# Reading a minibinder interface on a DUF2505 family protein, mutation by mutation

## The target and its site

The target was a bacterial DUF2505 family protein, and the sequence may be just one domain of it.

Target sequence: MLDVSVSYNRYKFLGHEFLTWLWFMIDTDQNYIKSLQEDLISFEIHNRIVLENSFDNLTENITIKGDDAGLEEAKLSLQKGGVVTECNFSLKMGDLEWKFNIKGESLNISSLKSPETGNIEKKEDIEGVVLEKVYLYEKVVTLLEKLYTQFIALRIKNTWKEKTVPLIKNWIQS

The binder was a 64-residue minibinder that started out like this.

Starting design: SVTDEDIAQFIYNLLKKKIREKGYSKESRRLKARLLIIAKEYVNERVYRELKAALEELMREAAQ

Modelled complex:
Amino acid sequence: MLDVSVSYNRYKFLGHEFLTWLWFMIDTDQNYIKSLQEDLISFEIHNRIVLENSFDNLTENITIKGDDAGLEEAKLSLQKGGVVTECNFSLKMGDLEWKFNIKGESLNISSLKSPETGNIEKKEDIEGVVLEKVYLYEKVVTLLEKLYTQFIALRIKNTWKEKTVPLIKNWIQS
Amino acid sequence: SVTDEDIAQFIYNLLKKKIREKGYSKESRRLKARLLIIAKEYVNERVYRELKAALEELMREAAQ
């Protein structure tokens, strides 16, 4: 799963590891994720996951539907040495829901669908609507930054190889 | 009534204000990205292109 080619794809490698770790945490420890944000209801993989497999000096990208059957197929790809390179997520906080995509290479948020904020019908509507949309975007970014910070903190500890990696490998086989 | 240009003007001013407060920063780059997503939702293509060019100029000037 986590690969010796790191030296050639330094920043790309960390983002891919982050997405794999995030999937592991979503599947095994939602309570930890919920502890990072008071109003978090759920954080789940949504309709799409992309993996990269290396085979005999070739690299292949596999796009898999994020339903139960697709996630089983994606896990089989991890078992064969694949890595998660891109993933769609669904995030719920209180009554609010977002859907978005993250690519491991850049960790940019794309295809963001935010909660409805209403139409702009009058000039006085502009400020409220625009600022609310900015606020809603920042809630997603803030959670992701907390998660990435925790991932990096784990990744640099001596226990990463001895404790965390075995846990992820065991999850991949389950 | 409200025009697409009214919305674009507010968005431009909002980024300009952030740049005055934080300069060329992670915060201002992040705000620009979000404001372009919002603009694409609310304004027509011509206004969007003009706004995008204006926001890019603001960022270029801030980076100097």
């Amino acid at each position: 799963m986590l690969d010796v080619s790191v030296s050639y794809n330094r920043y790309k490698f960390l983002g891919h590891e982050f997405l794999t770790w995030l999937w592991f945490m979503i599947d095994t420890d939602q309570n930890y994720i919920k502890s990072l944000q008071e109003d978090l209801i759920s954080f789940e993989i949504h309709n799409r996951i992309v993996l990269e497999n290396s085979f005999d000096n070739l690299t292949e990208n596999i796009t898999i539907k994020g339903d139960d059957a697709g996630l089983e197929e994606a896990k089989l790809s991890l078992q064969k040495g694949g890595v998660v390179t891109e993933c769609n997520f669904s995030l719920k906080m209180g009554d609010l829901e977002w859907k978005f995509n993250i690519k491991g290479e850049s960790l940019n948020i794309s295809s963001l669908k935010s909660p409805e904020t209403g139409n702009i019908e009058k000039k006085e509507d502009i400020e409220g609507v625009v600022l609310e949309k900015v606020y809603l975007y920042e809630k997603v970014v803030t959670l992701l930054e907390k998660l990435y910070t925790q991932f990096i903190a784990l990744r640099i500890k001596n226990t990463w190889k001895e404790k965390t990696v075995p846990l992820i490998k065991n999850w991949i086989q389950s | 009534s409200v025009t697409d240009e009214d919305i674009a003007q507010f968005i431009y001013n909002l980024l300009k204000k952030k740049i005055r407060e934080k300069g060329y920063s992670k915060e201002s780059r992040r705000l620009k990205a979000r404001l372009l997503i919002i603009a694409k939702e609310y304004v027509n293509e011509r206004v969007y292109r003009e706004l995008k060019a204006a926001l890019e100029e603001l960022m270029r000037e801030a980076a100097q």

The site ran along target helix residues K123 to E145, plus nearby loops including M1, L2, S7 and G118 to K122. It mixed greasy residues (I126, V130, L131, V134) with charged ones: lysines K123 and K133, and glutamates E127, E138 and E145. The binder met it with its N-terminal loop (V2), helix 1 (D6, I7, F10, L14) and helix 2 (R30 to Y42).

Structures and outcomes alike are computed, not measured: they are what a structure prediction model leads us to expect, and real binding may differ. Each mutant was built on the working design, meaning the best so far, and replaced it only if predicted to be better.

## Binder Y42 and the I120 patch

The D6H + L14K + R30V + Y42R mutant was built from the starting design, and was predicted to be the weaker binder, so the working design stayed put. Binder Y42, on helix 2, had hydrogen-bonded to the backbone of target G118 and rested against I120, V129 and K133. R42 kept only a faint touch on I120. V30 lost R30's salt bridge with target E145, K14 traded L131 for a salt bridge with E127, and H6 still met K123. A positive arginine near target K133 probably suited that spot poorly, but four mutations share the result.

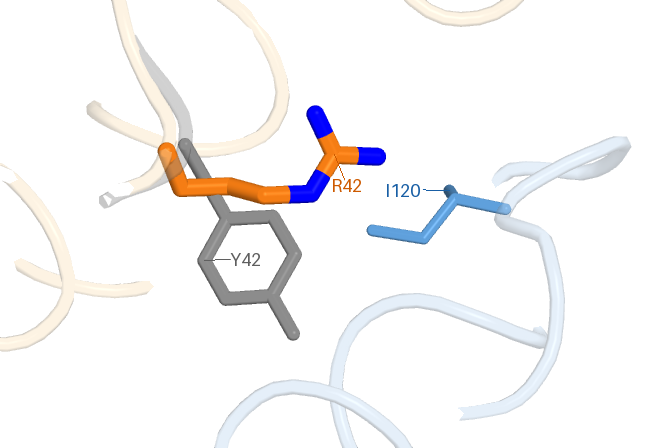
Y42R near target I120, with the old binder laid onto the new pose; old side chain gray, new one orange, target residues blue. Throughout, dashed lines are the polar contacts of just the one model drawn; the text goes by what most predictions agree on, which may be fewer bonds.

## The middle of helix 2, facing Y137

A33N + R34Y + I37M + A54S probably improved binding, according to the prediction, so all four mutations were carried into the working design. R34 had lain against target Y137. Y34 covered Y137, E138 and V141, and hydrogen-bonded to E138. Position 37 had made no steady contact as isoleucine, but M37 reached L112 and Y137. N33 and S54 touched nothing steadily. Tyrosine offers both an aromatic ring and a polar group, which likely suits a spot with greasy and acidic neighbors, though the gain can't be pinned on one mutation.

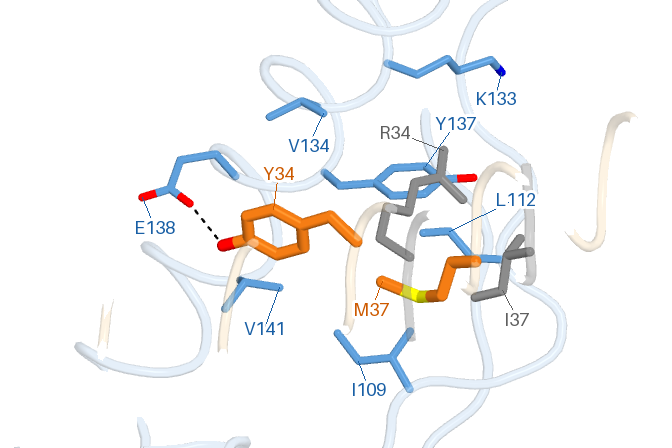
R34Y and I37M beside target I109, L112, K133, V134, Y137, E138 and V141.

Next came D6N + L14T + N33K + L35R, and its predicted affinity was sharply diminished versus the working design, which was kept. On helix 1, binder D6 had paired its charge with target K123. N6 only brushed K123 and I126, and T14 lost L14's contact with L131. On helix 2, K33 made no steady contact, just like N33, while R35 kept a light touch on V134 but not on V130. Losing the negative charge opposite K123 may have contributed, but no single mutation was isolated.

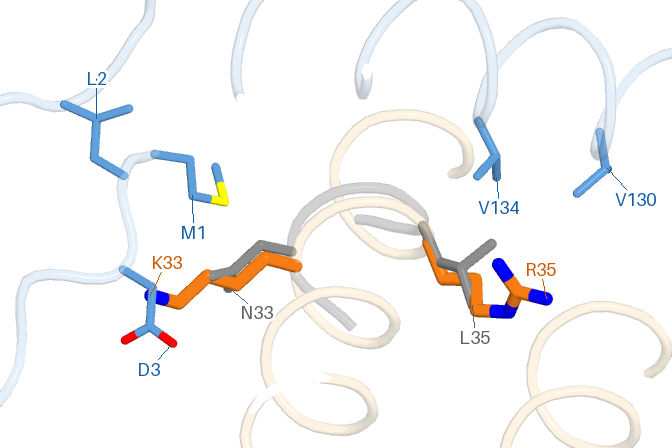
N33K and L35R near target M1, L2, D3, V130 and V134.

## The N-terminal loop and the start of helix 1

For the V2W + L14V + K26T + Y34F mutant, we'd expect binding to be much weaker than the working design's, so nothing was carried forward. V2, in the loop before helix 1, had sat among target I120, E121, K122, K123 and I126. W2 met K123, E124 and E127 instead, and the whole pose shifted. V14 only grazed L131. F34 still touched Y137 but lost the hydrogen bond to E138, while T26 gained one from its backbone to target D3. Tryptophan was probably too bulky for valine's place, though the other mutations may matter as much.

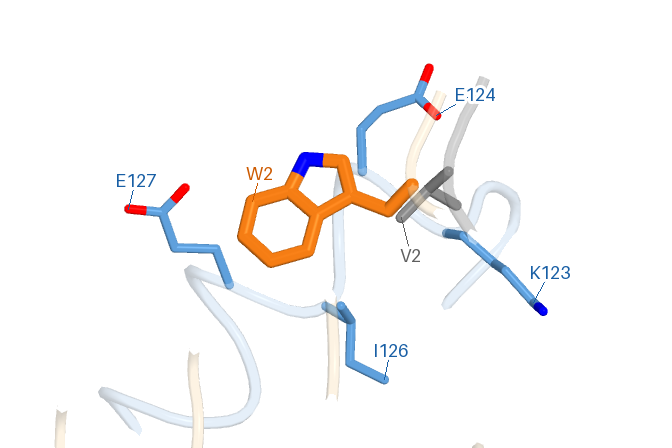
V2W near target K123, E124, I126 and E127, with the old binder laid onto the new pose.

Incorporating V2N + I7L + L31Y + Y42V was predicted to reduce affinity by a large margin, and the working design stood. N2 lost all of V2's steady contacts. V42 lost Y42's hydrogen bond, modelled here to target T117, and merely skimmed I120. By contrast, L7 still covered I120 and I126, and Y31 still covered V134. The pose shifted again, and binder R30 and Y34 both let go of target E138. A polar asparagine is a plausible misfit where valine had met I120 and I126, but the mutant doesn't separate that from the loss of Y42.

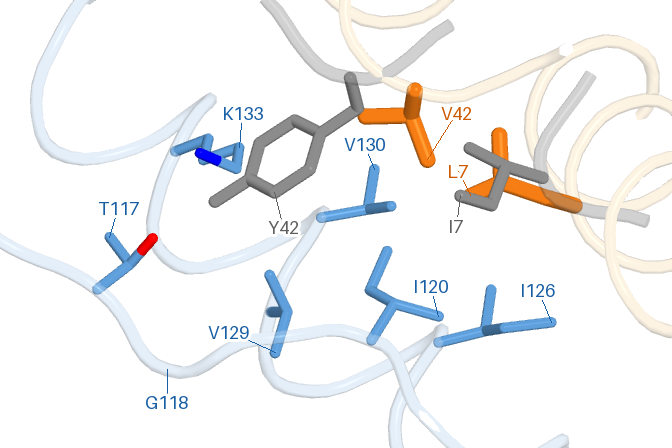
Y42V and I7L near target T117, G118, I120, I126, V129, V130 and K133.

## Around binder M37 and R30

Think of N13D + R29K + M37P + A53D as a neutral change: predicted binding was about the same, and the working design was retained. Positions 13 and 53 made no steady contact before or after. On helix 2, P37 kept M37's contact with target Y137 but lost L112, and K29 lost R29's salt bridge with target D3. Binder I38 also came away from V130. The likely reading is that these particular contacts added little, although offsetting effects can't be ruled out.

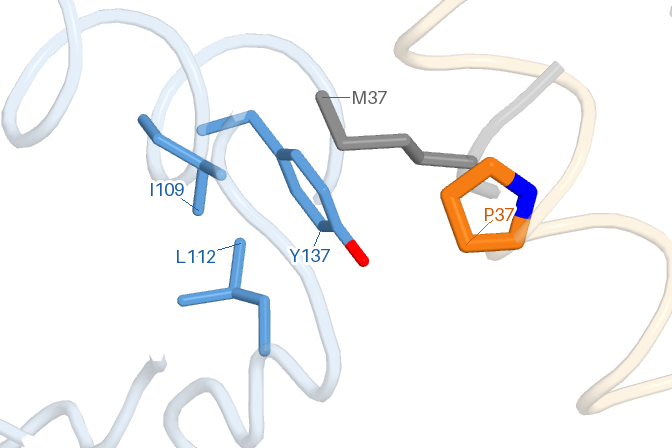
M37P beside target I109, L112 and Y137.

The V2A + D6M + I7F + Y34K mutant was predicted to be a far weaker binder than the working design, which remained in place. The model settled on no dependable pose, so the new contacts can't be read. What was at stake is clearer: V2 and I7 covered target I120 and I126, D6 paired with K123, and Y34 covered Y137, E138 and V141. Methionine has no charge to offer K123, which may be part of the story, but the contacts can't apportion the loss.

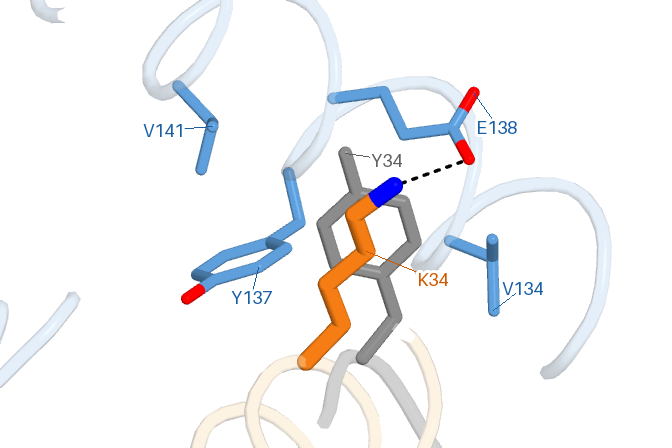
Y34K near target V134, Y137, E138 and V141.

K26E + R30Y probably impaired binding, by the model's estimate, and neither mutation was kept. R30, on helix 2, had formed salt bridges with target E138 and E145. Y30 turned to N108 and hydrogen-bonded both to it and to the backbone of S106. E26 lost K26's faint contact with E145, and the hydrogen bond between binder Y34 and target E138 disappeared too. Removing positive charge opposite glutamates is the likeliest problem, with the two mutations pulling in the same direction.

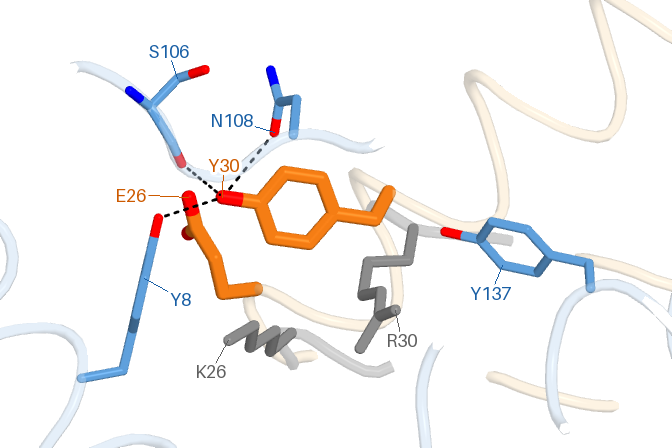
R30Y and K26E near target Y8, S106, N108 and Y137, with the old binder laid onto the new pose.

## Where helix 1 and helix 2 meet V130

The next mutant was I11L + L35A, and its predicted affinity improved over the working design, so both mutations were carried forward. On helix 1, I11 had only skimmed target V130, while L11 made firm contact. A35 gave up L35's slight touches on V130 and V134. Elsewhere, binder K26 hydrogen-bonded to target S7, N33 to the backbone of M1, and Y34 reached L2, while R29 lost its salt bridge with D3. Leucine's better greasy contact with V130 may have helped, but the two mutations weren't tested apart.

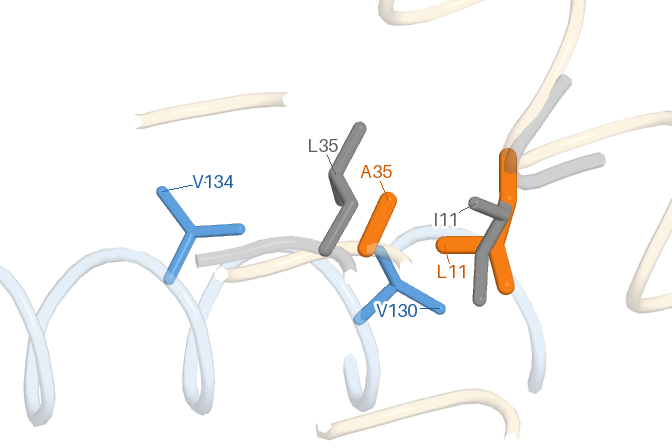
I11L and L35A near target V130 and V134.

For the K26R + E41D mutant, we'd expect binding on par with the working design's, so the design didn't change. R26 kept the hydrogen bond to target S7 and added a salt bridge with E145, but lost K26's contact with V6. D41 held the same salt bridge with target K133 as E41 had. Both mutations preserved the sign of the charge, which probably explains the small effect.

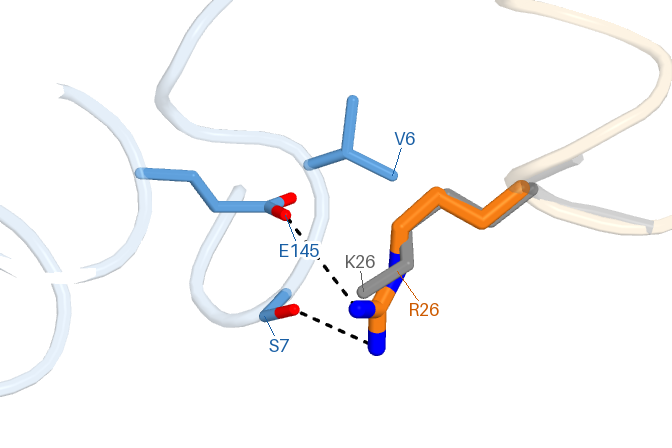
K26R near target V6, S7 and E145.

## The Y137–E138 surface and K133

Incorporating D6G + L31I + Y34F + M37V was predicted to reduce affinity greatly, and the working design was left alone. F34 kept target V134, Y137 and E138 in reach but lost L2, V141 and the hydrogen bond to E138. G6 lost D6's contact with K123, I31 only grazed V134, and V37 kept Y137 but not L2. The pose shifted, and the hydrogen bonds from K26 to S7 and from N33 to M1 vanished. Phenylalanine lacks tyrosine's polar group, a likely handicap beside E138, but one of several possible causes.

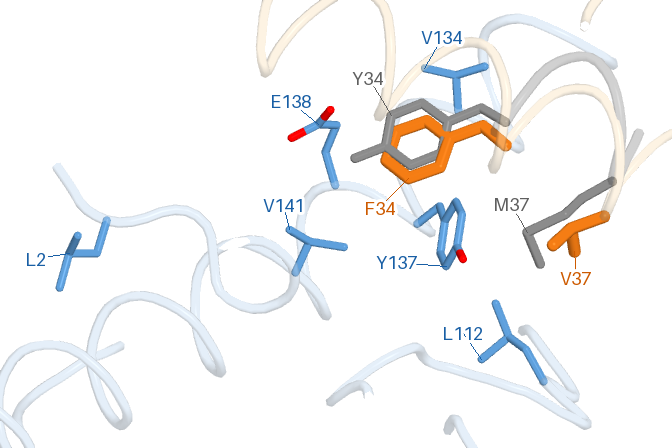
Y34F and M37V near target L2, L112, V134, Y137, E138 and V141.

Think of L14R + M37P + E41H + Y42I as a large downgrade in predicted binding; none of it was adopted. I42 still touched target K133 but lost I120 and the hydrogen bond to the backbone of G118. H41 lost E41's salt bridge with K133. R14 kept L131 and even added a salt bridge with E127, and P37 held on to Y137 while losing L2. Isoleucine's side chain can't hydrogen-bond, so Y42I is a reasonable suspect, alongside the lost charge at 41.

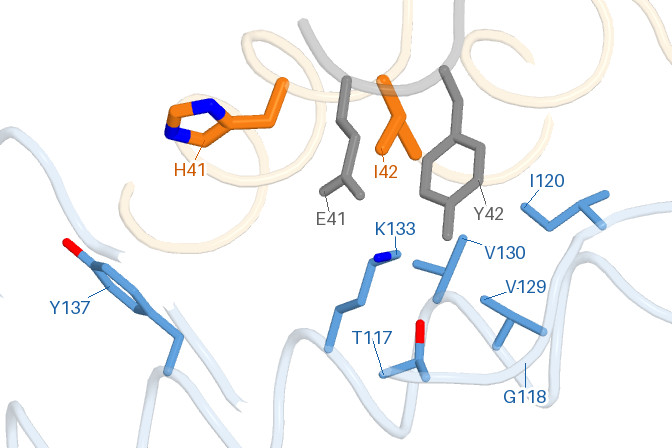
Y42I and E41H near target T117, G118, I120, V129, V130, K133 and Y137.

The D6I + L11Y + R30L + Y34W mutant was built from the same working design and was predicted to be a much weaker binder, so that design carried on. Again no dependable pose emerged, which leaves only the old contacts to discuss. D6 had met target K123, L11 had covered V130, R30 had bridged to E138 and E145, and Y34 had both covered and hydrogen-bonded to E138. Swapping charged D6 and R30 for greasy residues probably hurt, but the contacts can't show how much.

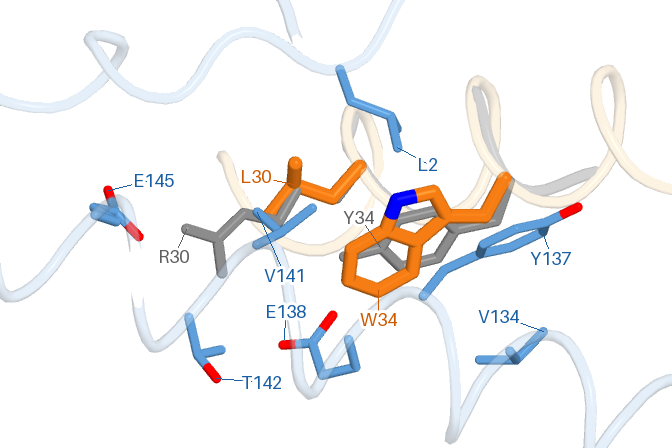
Y34W and R30L near target L2, V134, Y137, E138, V141, T142 and E145, with the mutant laid onto the earlier design's pose.

## The I126–V130 strip and the target's N-terminus

F10D + I38L probably impaired binding severely, on the model's estimate, and the working design stayed. On helix 1, F10 had covered target I126, E127 and V130. D10 kept only I126. On helix 2, L38 kept I38's contact with K133 but lost V130 and Y137. A negative aspartate likely fared badly next to E127 and the greasy residues around it, though I38L may have added to the damage.

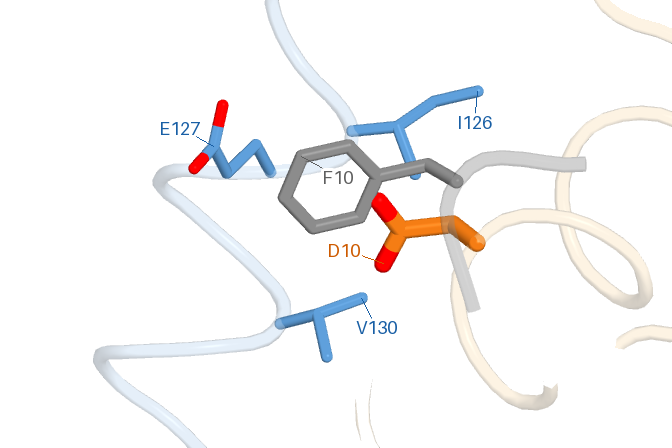
F10D near target I126, E127 and V130.

With D6E + M37W, predicted affinity was retained from the working design, which therefore didn't change. E6 kept its contact with target K123 and formed a salt bridge with it. W37 spread across M1, I109, L112, Y137 and V141, far more than M37 had touched. Meanwhile K26 lost its hydrogen bond to S7, and Y34 lost L2. The contacts don't fully explain why the wider coverage brought no predicted gain; those losses may have offset it.

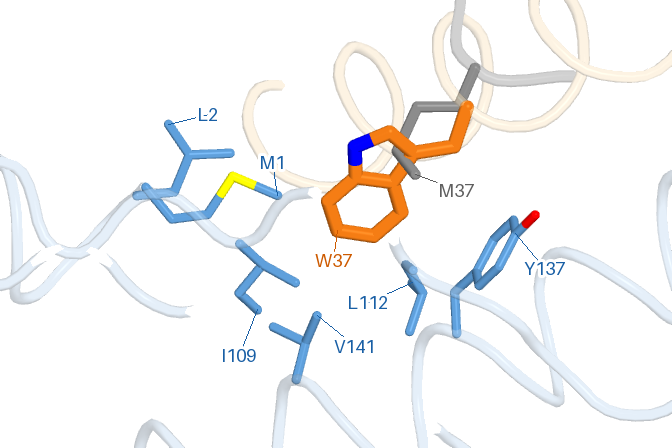
M37W near target M1, L2, I109, L112, Y137 and V141.

For the D6S + I38V mutant, we'd expect binding to be weaker than the working design's, and neither mutation was kept. S6 lost target K123 and only brushed I126. V38 kept Y137 but lost V130 and K133, and R30 lost its salt bridge with E138. Binder E41 did gain a hydrogen bond to Y137. Serine carries no charge to match K123, and valine is smaller than isoleucine; either could plausibly have cost binding.

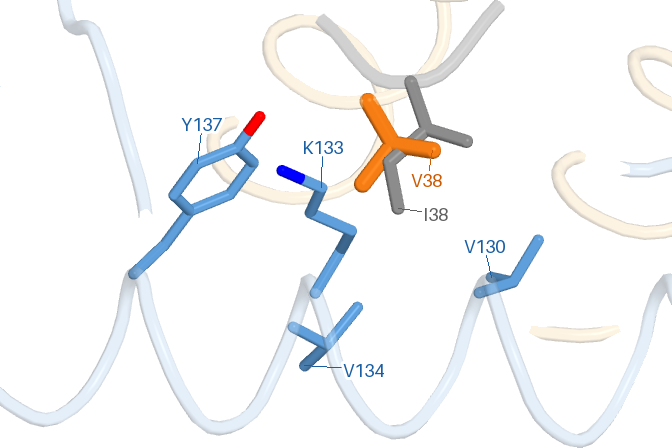
I38V near target V130, K133, V134 and Y137.

Incorporating F10R + Y42H was predicted to reduce affinity, so the working design held. R10 kept target I126 and E127 and gained a salt bridge with E127, but lost V130. H42 still met K133 but lost I120 and the hydrogen bond to the backbone of G118. Binder D6 and R29 picked up salt bridges with K123 and D3. The new charge pairs evidently didn't compensate in the model, perhaps because greasy contact was lost at both mutated positions.

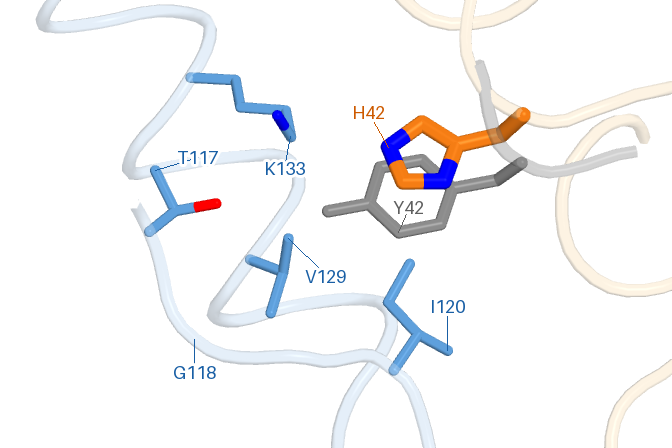
Y42H near target T117, G118, I120, V129 and K133.

## The design that came out on top

The best design overall was the starting one plus A33N, R34Y, I37M, A54S, I11L and L35A. It was predicted to bind far better than the start, with a confidently modelled interface.

Final design: SVTDEDIAQFLYNLLKKKIREKGYSKESRRLKNYALMIAKEYVNERVYRELKASLEELMREAAQ

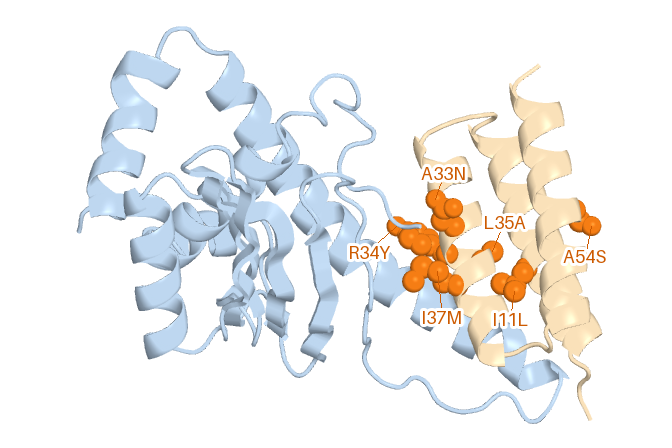
The whole final complex, with the target pale blue, the binder pale orange, and the side chains that differ from the start shown as orange spheres.

## What this target wants from a binder

The predictions favor a small greasy residue at V2, among target I120 to I126; tryptophan, asparagine and alanine there all appeared in much weaker mutants. They favor an acid at position 6, opposite K123: glutamate was tolerated, while every uncharged replacement, and histidine, came in a losing mutant. F10, L11 and L14 are best kept greasy along I126, V130 and L131, since new salt bridges with E127 didn't rescue the mutants that had them.

On helix 2, the predictions favor positive charge at R30, facing E138 and E145, and an acid at 41, facing K133. K26 can apparently be arginine. Y34 and Y42 look best as tyrosines, combining broad contact with a hydrogen bond; every substitute tried since they were in place sat in a losing mutant. I38 seems best left alone, and position 37 is more forgiving, as proline and tryptophan each appeared in a neutral mutant.

What to avoid is uncharged residues facing the lysines and glutamates, and charge in the greasy strip. Nearly all these mutations were tested in groups, so each lesson is a lean, not a proof.